Nanobody mutants against a putative nucleotidyltransferase

The target is a putative nucleotidyltransferase: MQVEELRNIILKALSDLNIQKVILFGSYSKGCQTSDSDIDLLVVTNDDFMPDSFMQKMAIKTKISKALGVLREVSDIDLIVHTKPMYERFLKLDSGFKRELLKTGTILYEANNA

The starting nanobody, numbered sequentially along its chain, is: EVQLVESGGGLVQPGGSLRLSCAASGFSFTSRDVIGWVRRAPGKGEELVARLFIYFGVTSYADSVKGRFTISADISKNTAYLQMNSLRVEDTAVYYCAKVGNKRALFLEGFAYWGQGTLVTVSS

This is the structural model for those sequences.
Amino acid sequence: MQVEELRNIILKALSDLNIQKVILFGSYSKGCQTSDSDIDLLVVTNDDFMPDSFMQKMAIKTKISKALGVLREVSDIDLIVHTKPMYERFLKLDSGFKRELLKTGTILYEANNA
Amino acid sequence: EVQLVESGGGLVQPGGSLRLSCAASGFSFTSRDVIGWVRRAPGKGEELVARLFIYFGVTSYADSVKGRFTISADISKNTAYLQMNSLRVEDTAVYYCAKVGNKRALFLEGFAYWGQGTLVTVSS
């Protein structure tokens, strides 16, 4: 019930944006969420550039965060936003978080899979 | 003064239909509201049977009622509804209308406004 609802809500909230991928992770993806849990999301935009400043990185995140604003009235969201080059770089890292995301994350949306 | 009032419950035979209504009083439903129908059967706990995220137009249903029940809202009439079709004996319960207060809308404890309930009895 909850994950399917989240998929539908997130797809509608982001429908006007050019998004490559949305991954749900953390407690909601593992099925151990409580009412105190954040919704943990990683959003990959369809941008082809690597941000070259903190301000540029925050601008990309702010655009996604604003689109999710109504969902934040429903639950707290922990949001990570990558451009495509950022996500590709992230996948090349040897990190515990990457491993956990790929093992237990739930893909809610992925462009060009239709 | 701020309350939800359910109506439309009653006695019905298996296979029958009922439409529950939930009128808001002392406040108005908005497009930002999340509304649910929760039932409590004798000897059982609370079960969220339907939820509507008005802004997104997203509905969800418990597996026990999916395909048989439909939640809706008419903001202009300040009323939410539960259409219950193909009723079964196990649907016998007190049905409560509820509205989310602030956050935690994905959980029952997020519902801050509750009606007094309406009894639905399905009996042959």
């Amino acid at each position: 019930m909850q994950v399917e609802e989240l998929r539908n809500i997130i797809l509608k909230a982001l429908s006007d944006l050019n998004i490559q991928k949305v991954i749900l992770f953390g407690s909601y993806s593992k099925g151990c969420q409580t009412s105190d849990s954040d919704i943990d999301l990683l959003v990959v935009t369809n941008d082809d550039f690597m941000p070259d400043s903190f301000m540029q990185k925050m601008a990309i995140k702010t655009k996604i965060s604003k689109a999710l604003g109504v969902l934040r009235e429903v639950s707290d969201i922990d949001l990570i936003v990558h451009t495509k080059p950022m996500y590709e770089r992230f996948l090349k890292l040897d990190s515990g978080f990457k491993r956990e995301l790929l093992k237990t994350g739930t893909i809610l949306y992925e462009a060009n899979n239709a | 003064e701020v309350q939800l009032v359910e109506s439309g419950g009653g006695l019905v035979q298996p296979g029958g239909s009922l439409r529950l209504s939930c009128a808001a009083s002392g406040f108005s439903f908005t497009s930002r509201d999340v509304i649910g129908w929760v039932r409590r059967a004798p000897g059982k706990g609370e079960e969220l049977v339907a939820r509507l995220f008005i802004y997104f137009g997203v509905t969800s249903y418990a597996d026990s009622v999916k395909g048989r029940f439909t939640i809706s809202a008419d903001i202009s009439k300040n009323t939410a509804y539960l259409q219950m079709n193909s009723l079964r004996v196990e649907d016998t319960a007190v049905y409560y209308c509820a509205k989310v207060g602030n956050k935690r809308a994905l959980f029952l404890e997020g519902f801050a406004y509750w009606g007094q309930g309406t009894l639905v009895t399905v009996s042959s």

All structures and effects on binding described here are computed predictions that have not been tested by experiment.

Q: R51, in the binder's CDR2 loop, forms a salt bridge with E5 on a target helix. What happens with the edit R51V?

A: The mutant ranks far worse than the starting design, which remains the current lead. It cannot be placed reliably on the target, so its contacts are unknown. Valine is short and uncharged, which makes the loss of the salt bridge a likely cause.

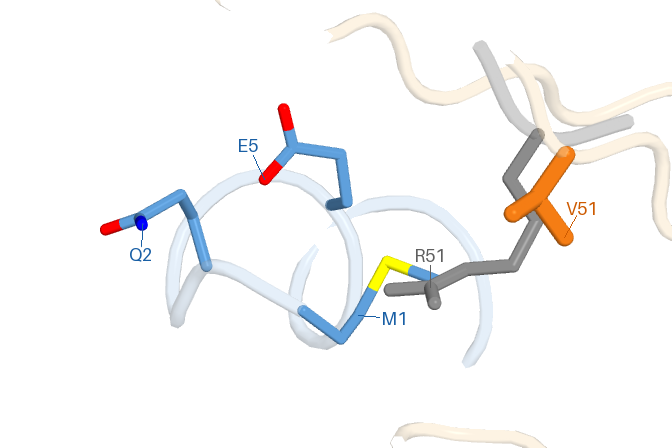
R51V is shown with the old side chain in gray, the new one in orange, and target residues M1, Q2 and E5 in blue. Throughout, dashed lines are the polar contacts of just the one model drawn; a bond that most other predictions lack is treated as absent in the text.

Q: R51Y replaces the same partner of target E5 with a large aromatic residue that can donate a hydrogen bond. How does it compare with the current lead?

A: It also ranks far worse, and no trustworthy model of the complex emerges. Bulk and a hydroxyl apparently cannot stand in for a positive charge facing the glutamate.

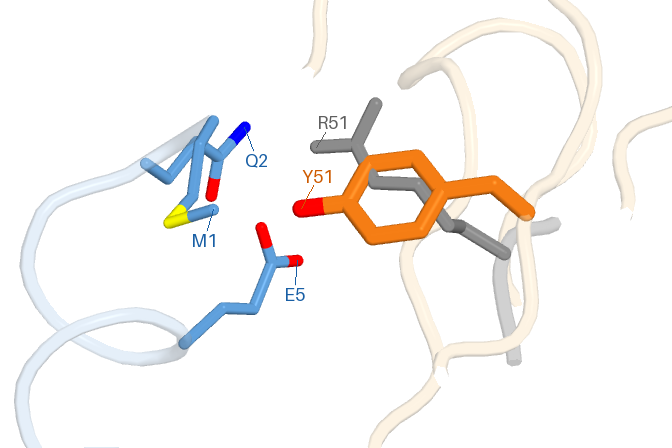
R51Y is shown with target residues M1, Q2 and E5.

Q: In the binder's CDR3, F107 rests against target Q2, Y28 and the loop from Q33 to S35. Given these polar neighbors, what does F107N do?

A: The result ranks far worse, and its position on the target is uncertain. Even polar residues offer carbon atoms and flat peptide groups for a ring to lie against, and asparagine is probably too small to cover them.

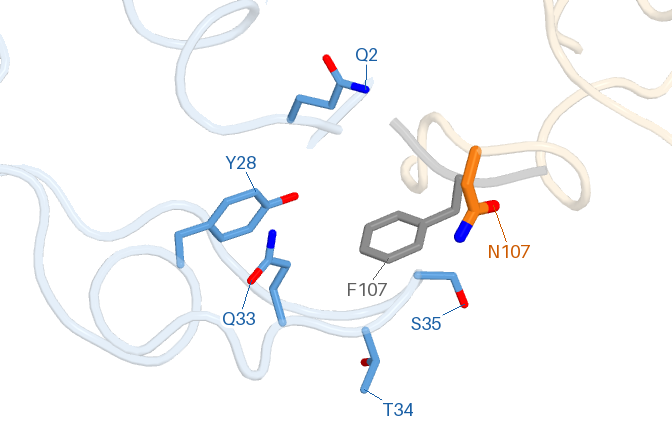
F107N is shown with target residues Q2, Y28, Q33, T34 and S35.

Q: Binder L106 touches target Q2, L6 and Y28, and makes a backbone hydrogen bond to Q2. How does L106H fare?

A: It ranks worse. H106 has no consistent contact with the target. Elsewhere, binder K103 and R104 lose their salt bridges to target D76 and D36, and binder S60 parts from target M1. The polar ring seems a poor match for a partly hydrophobic site, and may unsettle the rest of CDR3.

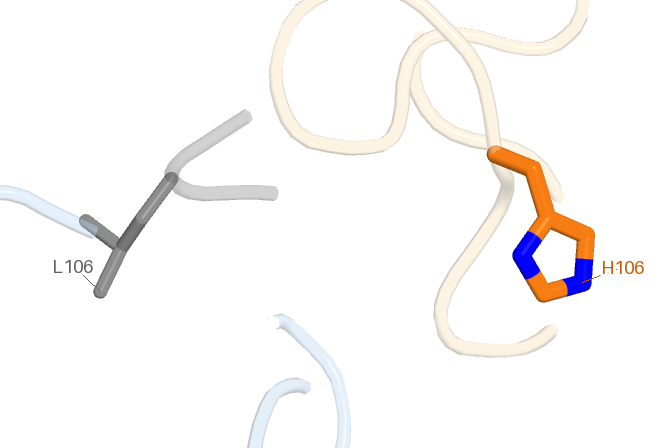
L106H is shown with the old binder laid onto the new pose.

Q: Binder R32 touches target V70 and forms a salt bridge with E73. Binder F56 lies against target I9, K12 and V70, with a backbone hydrogen bond to K12, while binder N102 only grazes target E73. What comes of combining R32K, F56Y and N102G?

A: This mutant ranks better and becomes the current lead, carrying all three edits forward. K32 keeps the arginine's contacts. Y56 adds target A13 and L71, and trades the bond to K12 for one to the L71 backbone. G102 only brushes target E73 and V74.

Nearby, binder V34 takes over from F53 in touching target V74, and binder K103 gains contact with target E73 and a hydrogen bond to the R72 backbone. Glycine's flexibility may help CDR3 settle against this helix, but the comparison cannot credit any single edit.

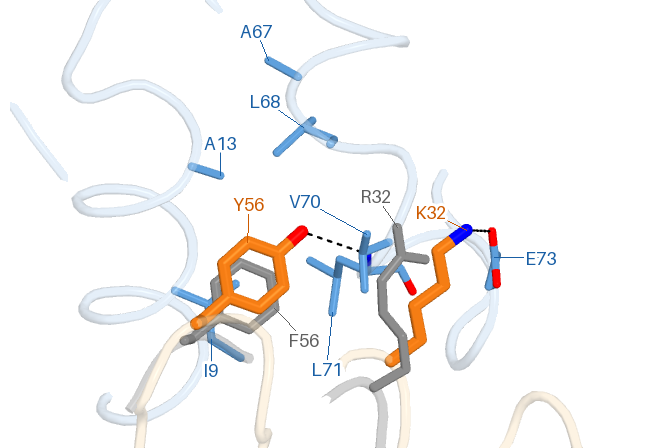
F56Y and R32K are shown with target residues including I9, A13, V70, L71 and E73.

Q: In the current lead, binder V58 sits against N8 and I9 on a target helix. What is the effect of V58Y?

A: The mutant ranks far worse. Y58 keeps those neighbors and adds target E5, and binder Y56 gains a hydrogen bond to the backbone of target A67, while binder L106 loses target Y28. These contacts do not explain so large a drop, though a bulky ring may be hard to fit against the helix.

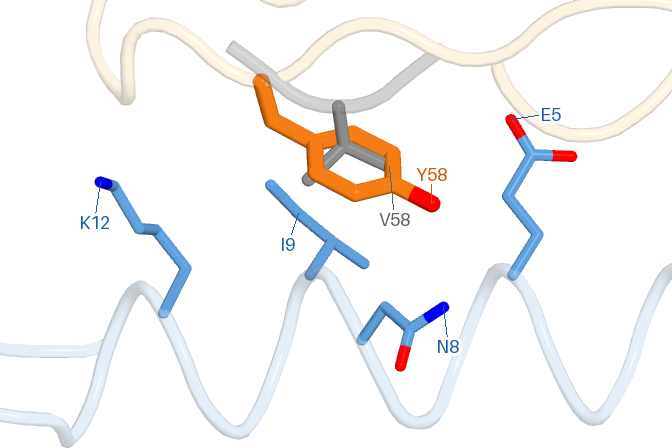
V58Y is shown with target residues E5, N8, I9 and K12.

Q: Binder Y56 covers target I9, K12, A13, V70 and L71, and hydrogen bonds to the L71 backbone. What happens when Y56F removes its hydroxyl?

A: The two designs rank about the same, and the current lead keeps Y56. F56 covers the same residues and regains the backbone hydrogen bond to target K12. The ring therefore appears to do the work, with the hydroxyl optional.

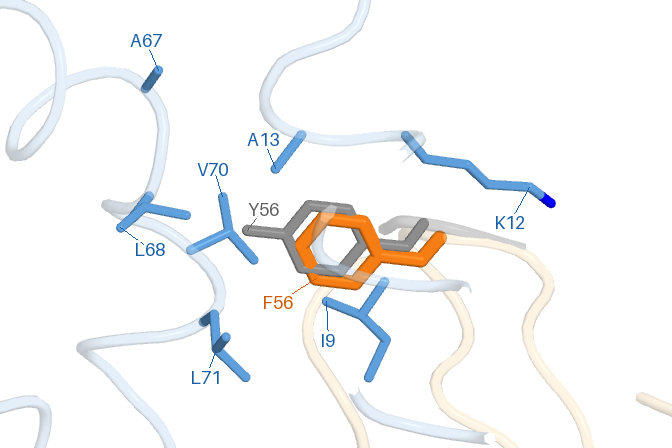
Y56F is shown with target residues including I9, K12, A13, V70 and L71.

Q: Binder Y56 occupies that same patch, binder F107 lies on target Q2, Y28 and Q33 to S35, and binder E109 touches and hydrogen bonds to target S35. Where does a mutant with Y56N, F107P and E109V land?

A: It ranks far worse, with no dependable binding pose. The edits remove two rings from the interface and a hydrogen-bonding side chain, and proline also restricts the CDR3 backbone. Any of these could contribute, and their effects cannot be separated.

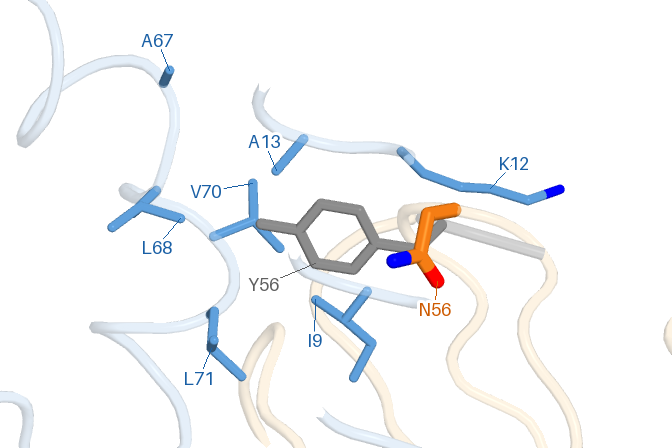
Y56N is shown on the earlier design's pose, with target residues including I9, K12, A13, V70 and L71.

Q: R51T puts a small polar side chain where the binder has its salt bridge to target E5. How does that turn out?

A: Far worse is where it ranks. T51 only skims target M1, and binder S60 loses its own hydrogen bond to E5. Binder K32 no longer lies against target E73, nor binder V34 against target V74. Binder F53 gains target L71 and V74, and binder L106 gains a backbone bond with target M1, evidently without making up the difference. Together with valine and tyrosine, threonine suggests that this position needs arginine's reach and charge.

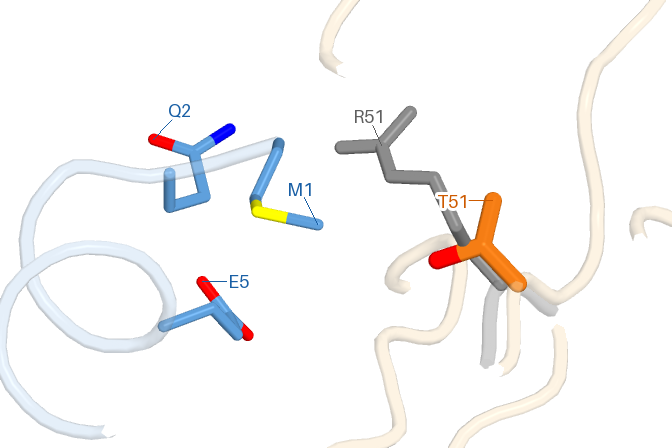
R51T is shown with target residues M1, Q2 and E5.

Q: F107Y adds a hydroxyl to the binder ring that meets target Q2, Y28 and Q33 to S35. Which way does the ranking go?

A: The mutant ranks worse. Y107 forms hydrogen bonds to target Y28 and the T34 backbone but loses contact with Q33, and binder K103 loses target S75. Perhaps the new bonds do not repay the cost of taking the hydroxyl out of water, or they draw the ring into a less favorable position.

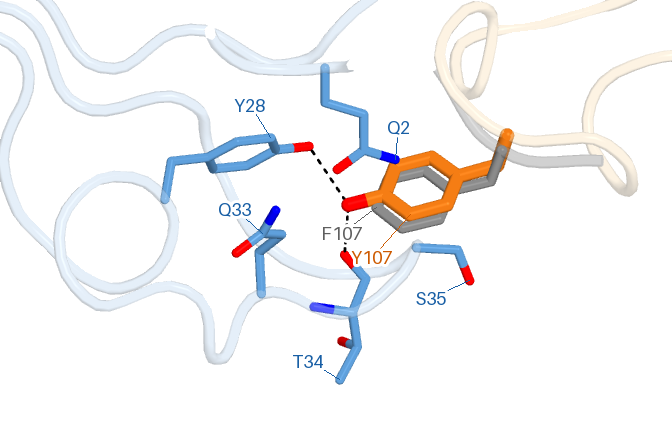
F107Y is shown with target residues Q2, Y28, Q33, T34 and S35.

Q: Binder R104 forms a salt bridge with target D36, touches S35 and hydrogen bonds to its backbone, and pairs backbone to backbone with V74. What does R104N do?

A: The ranking is essentially unchanged, and R104 stays. N104 still touches target S35 and pairs with V74, but the salt bridge and the bond to S35 disappear, as do the contacts of binder K103 with target V74 and S75. The salt bridge to D36 thus seems far less important than the one to E5.

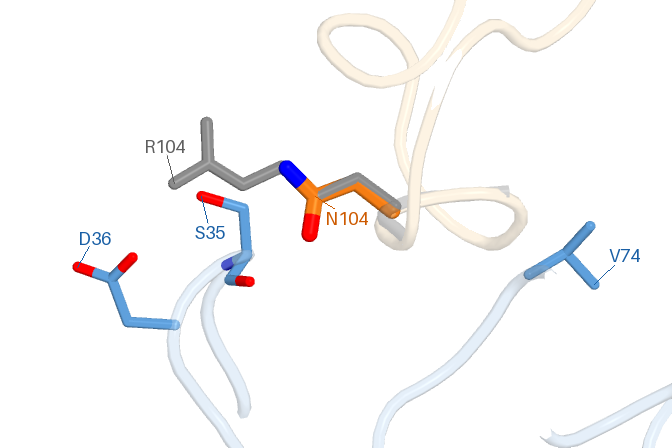
R104N is shown with target residues S35, D36 and V74.

Q: Binder K32 touches target V70 and pairs with E73, binder Y56 covers the target patch around I9 and L71, and binder F107 meets target Q2, Y28 and Q33 to S35. What follows from K32R, Y56F and F107W together?

A: The combination ranks better, and all three edits pass into the current lead. R32 keeps the salt bridge, and F56 keeps most of its patch, with a backbone bond to target K12 replacing the bond to L71. W107 retains the phenylalanine's neighbors and adds a hydrogen bond to target Y28, while binder L106 gains target E5.

Y56F alone makes little difference, which points toward the other edits. Tryptophan's broad ring is a plausible contributor, but its effect is not isolated from that of K32R.

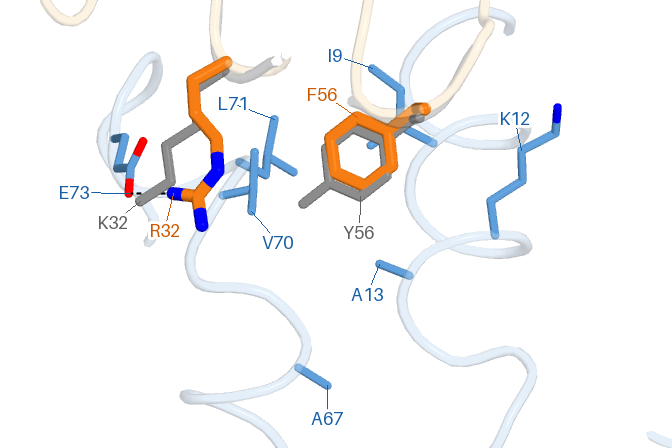
Y56F and K32R are shown with target residues including I9, K12, V70, L71 and E73.

Q: Binder R32 pairs with target E73, binder Y55 leans on target V70, and binder R104 engages target S35, D36 and V74. How does a mutant with R32E, Y55L and R104T compare?

A: It ranks far worse and yields no reliable picture of the complex. R32E would put a negative charge opposite target E73, so repulsion is a reasonable suspect. Losing the ring at 55 or introducing a branched residue at 104 may also matter.

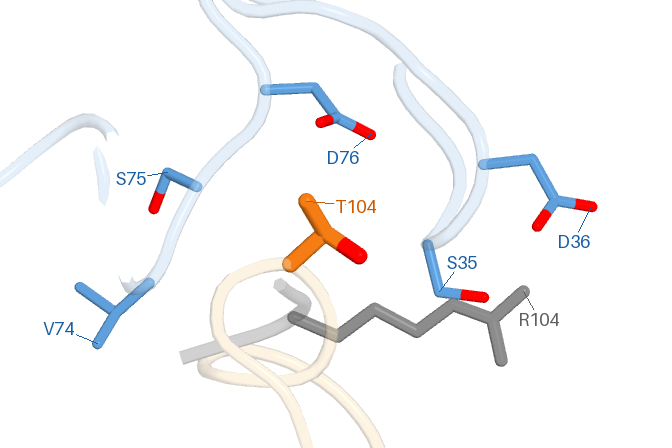
R104T is shown on the earlier design's pose, with target residues S35, D36, V74, S75 and D76.

Q: Binder L106 now touches target Q2, E5 and L6, with its backbone hydrogen bond to Q2. What does L106F bring?

A: The mutant ranks better and takes over as the current lead. F106 keeps the bond and the contacts with target Q2 and E5, gives up L6, and reaches I9, I39, L71 and S75. Binder V58 also gains target E5. The larger nonpolar ring probably fills a hydrophobic recess that leucine only partly occupies and that suits polar histidine poorly.

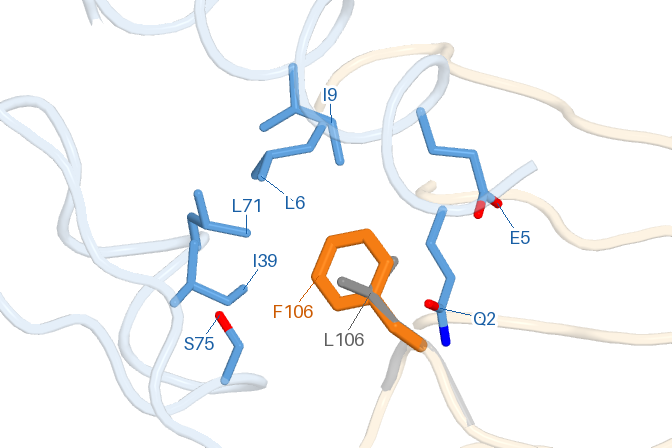
L106F is shown with target residues Q2, E5, L6, I9, I39, L71 and S75.

Q: Binder F56 covers target I9, K12, A13, V70 and L71, binder G102 brushes target E73 and V74, and binder F106 reaches toward target I39. What is the outcome of F56L, G102E and F106R together?

A: This mutant ranks far worse, and how it would sit on the target is unclear. Arginine at 106 would bring a charge to a hydrophobic site, glutamate at 102 could repel target E73, and leucine at 56 offers less surface. Each is a possible cause, and none is tested alone.

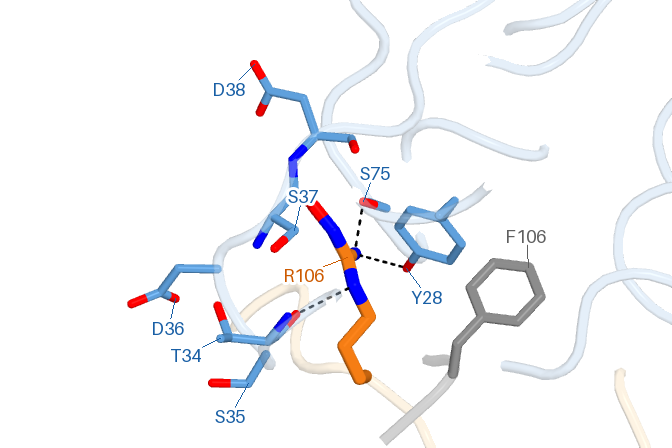
F106R is shown with target residues including Y28, S35, D36, D38 and S75.

Q: Binder W107 lies against target Q2 and Q33 to S35, and hydrogen bonds to Y28. What happens with W107G?

A: With glycine, the design ranks far worse. G107 makes only a glancing contact with target Q2, and binder R104 loses its hydrogen bond to the backbone of target S35. This single edit supports the idea that a large ring is needed here, both to cover the target loop and perhaps to steady neighboring CDR3 residues.

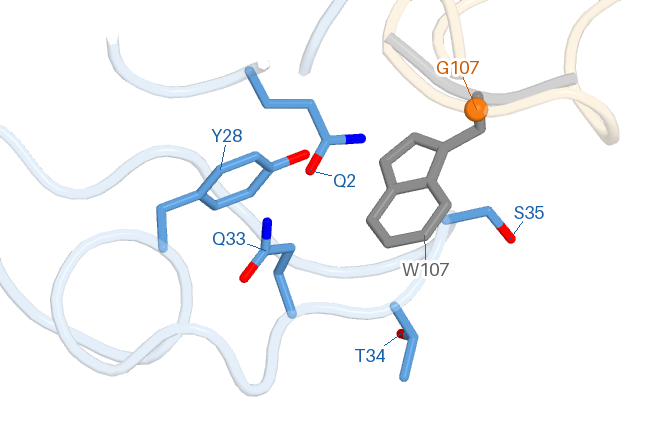
W107G is shown with target residues Q2, Y28, Q33, T34 and S35.

Q: Binder S31 has no lasting contact with the target, binder R32 engages target V70 and E73, and binder W107 meets target Q2, Y28 and Q33 to S35. How do S31I, R32K and W107Y fare together?

A: The mutant ranks worse, so the current lead stands. I31 also finds no steady partner, and K32 preserves the arginine's contacts. Y107 touches target Y28 and hydrogen bonds to it and to the T34 backbone, but loses Q2, while binder K103 gains a salt bridge with target D76. The drop agrees with the earlier F107Y result, although the other edits may share responsibility.

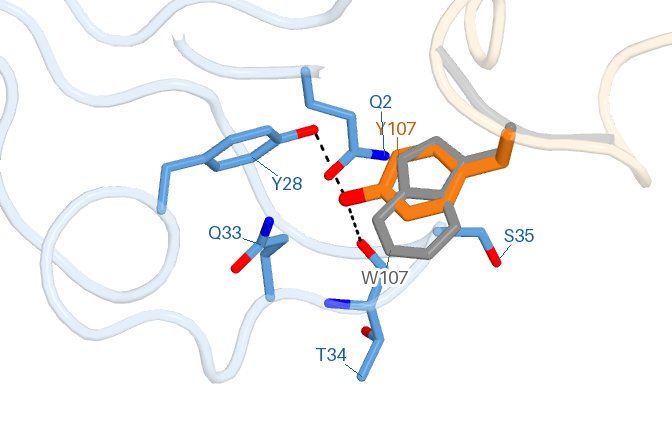
W107Y is shown with target residues Q2, Y28, Q33, T34 and S35.

The best design overall is the lead established by L106F. It ranks far better than the start, has a confidently predicted interface, and differs from the start by N102G, L106F and F107W.

Its sequence is: EVQLVESGGGLVQPGGSLRLSCAASGFSFTSRDVIGWVRRAPGKGEELVARLFIYFGVTSYADSVKGRFTISADISKNTAYLQMNSLRVEDTAVYYCAKVGGKRAFWLEGFAYWGQGTLVTVSS

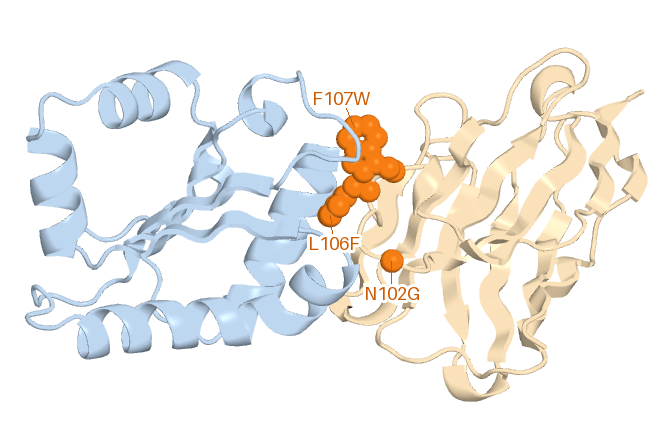
The whole final complex is shown with the target in pale blue, the binder in pale orange, and the side chains that differ from the start as orange spheres.

Against this target, the predictions favor aromatic side chains at binder positions 56, 106 and 107. Phenylalanine or tyrosine serves at 56, across target I9, A13, V70 and L71. Phenylalanine is preferred at 106, among target I9, I39 and L71. Position 107 calls for a broad ring against the target loop from Q33 to S35, with tryptophan in the best design and phenylalanine ahead of tyrosine.

Among the charges, the predictions most clearly favor binder R51 opposite target E5. The leading designs also keep arginine or lysine at 32, opposite target E73, and glycine at 102, though neither position is tested alone. At binder position 104, asparagine does about as well as arginine, and both keep the backbone pairing with target V74.

The predictions argue against uncharged replacements at binder position 51, a bulky tyrosine in place of V58, polar or charged residues at 106, small residues at 107 and, less certainly, acidic residues facing target E73. Extra hydrogen bonds alone do not ensure better predicted binding, which seems to depend more on well-fitted rings and an intact salt bridge to target E5.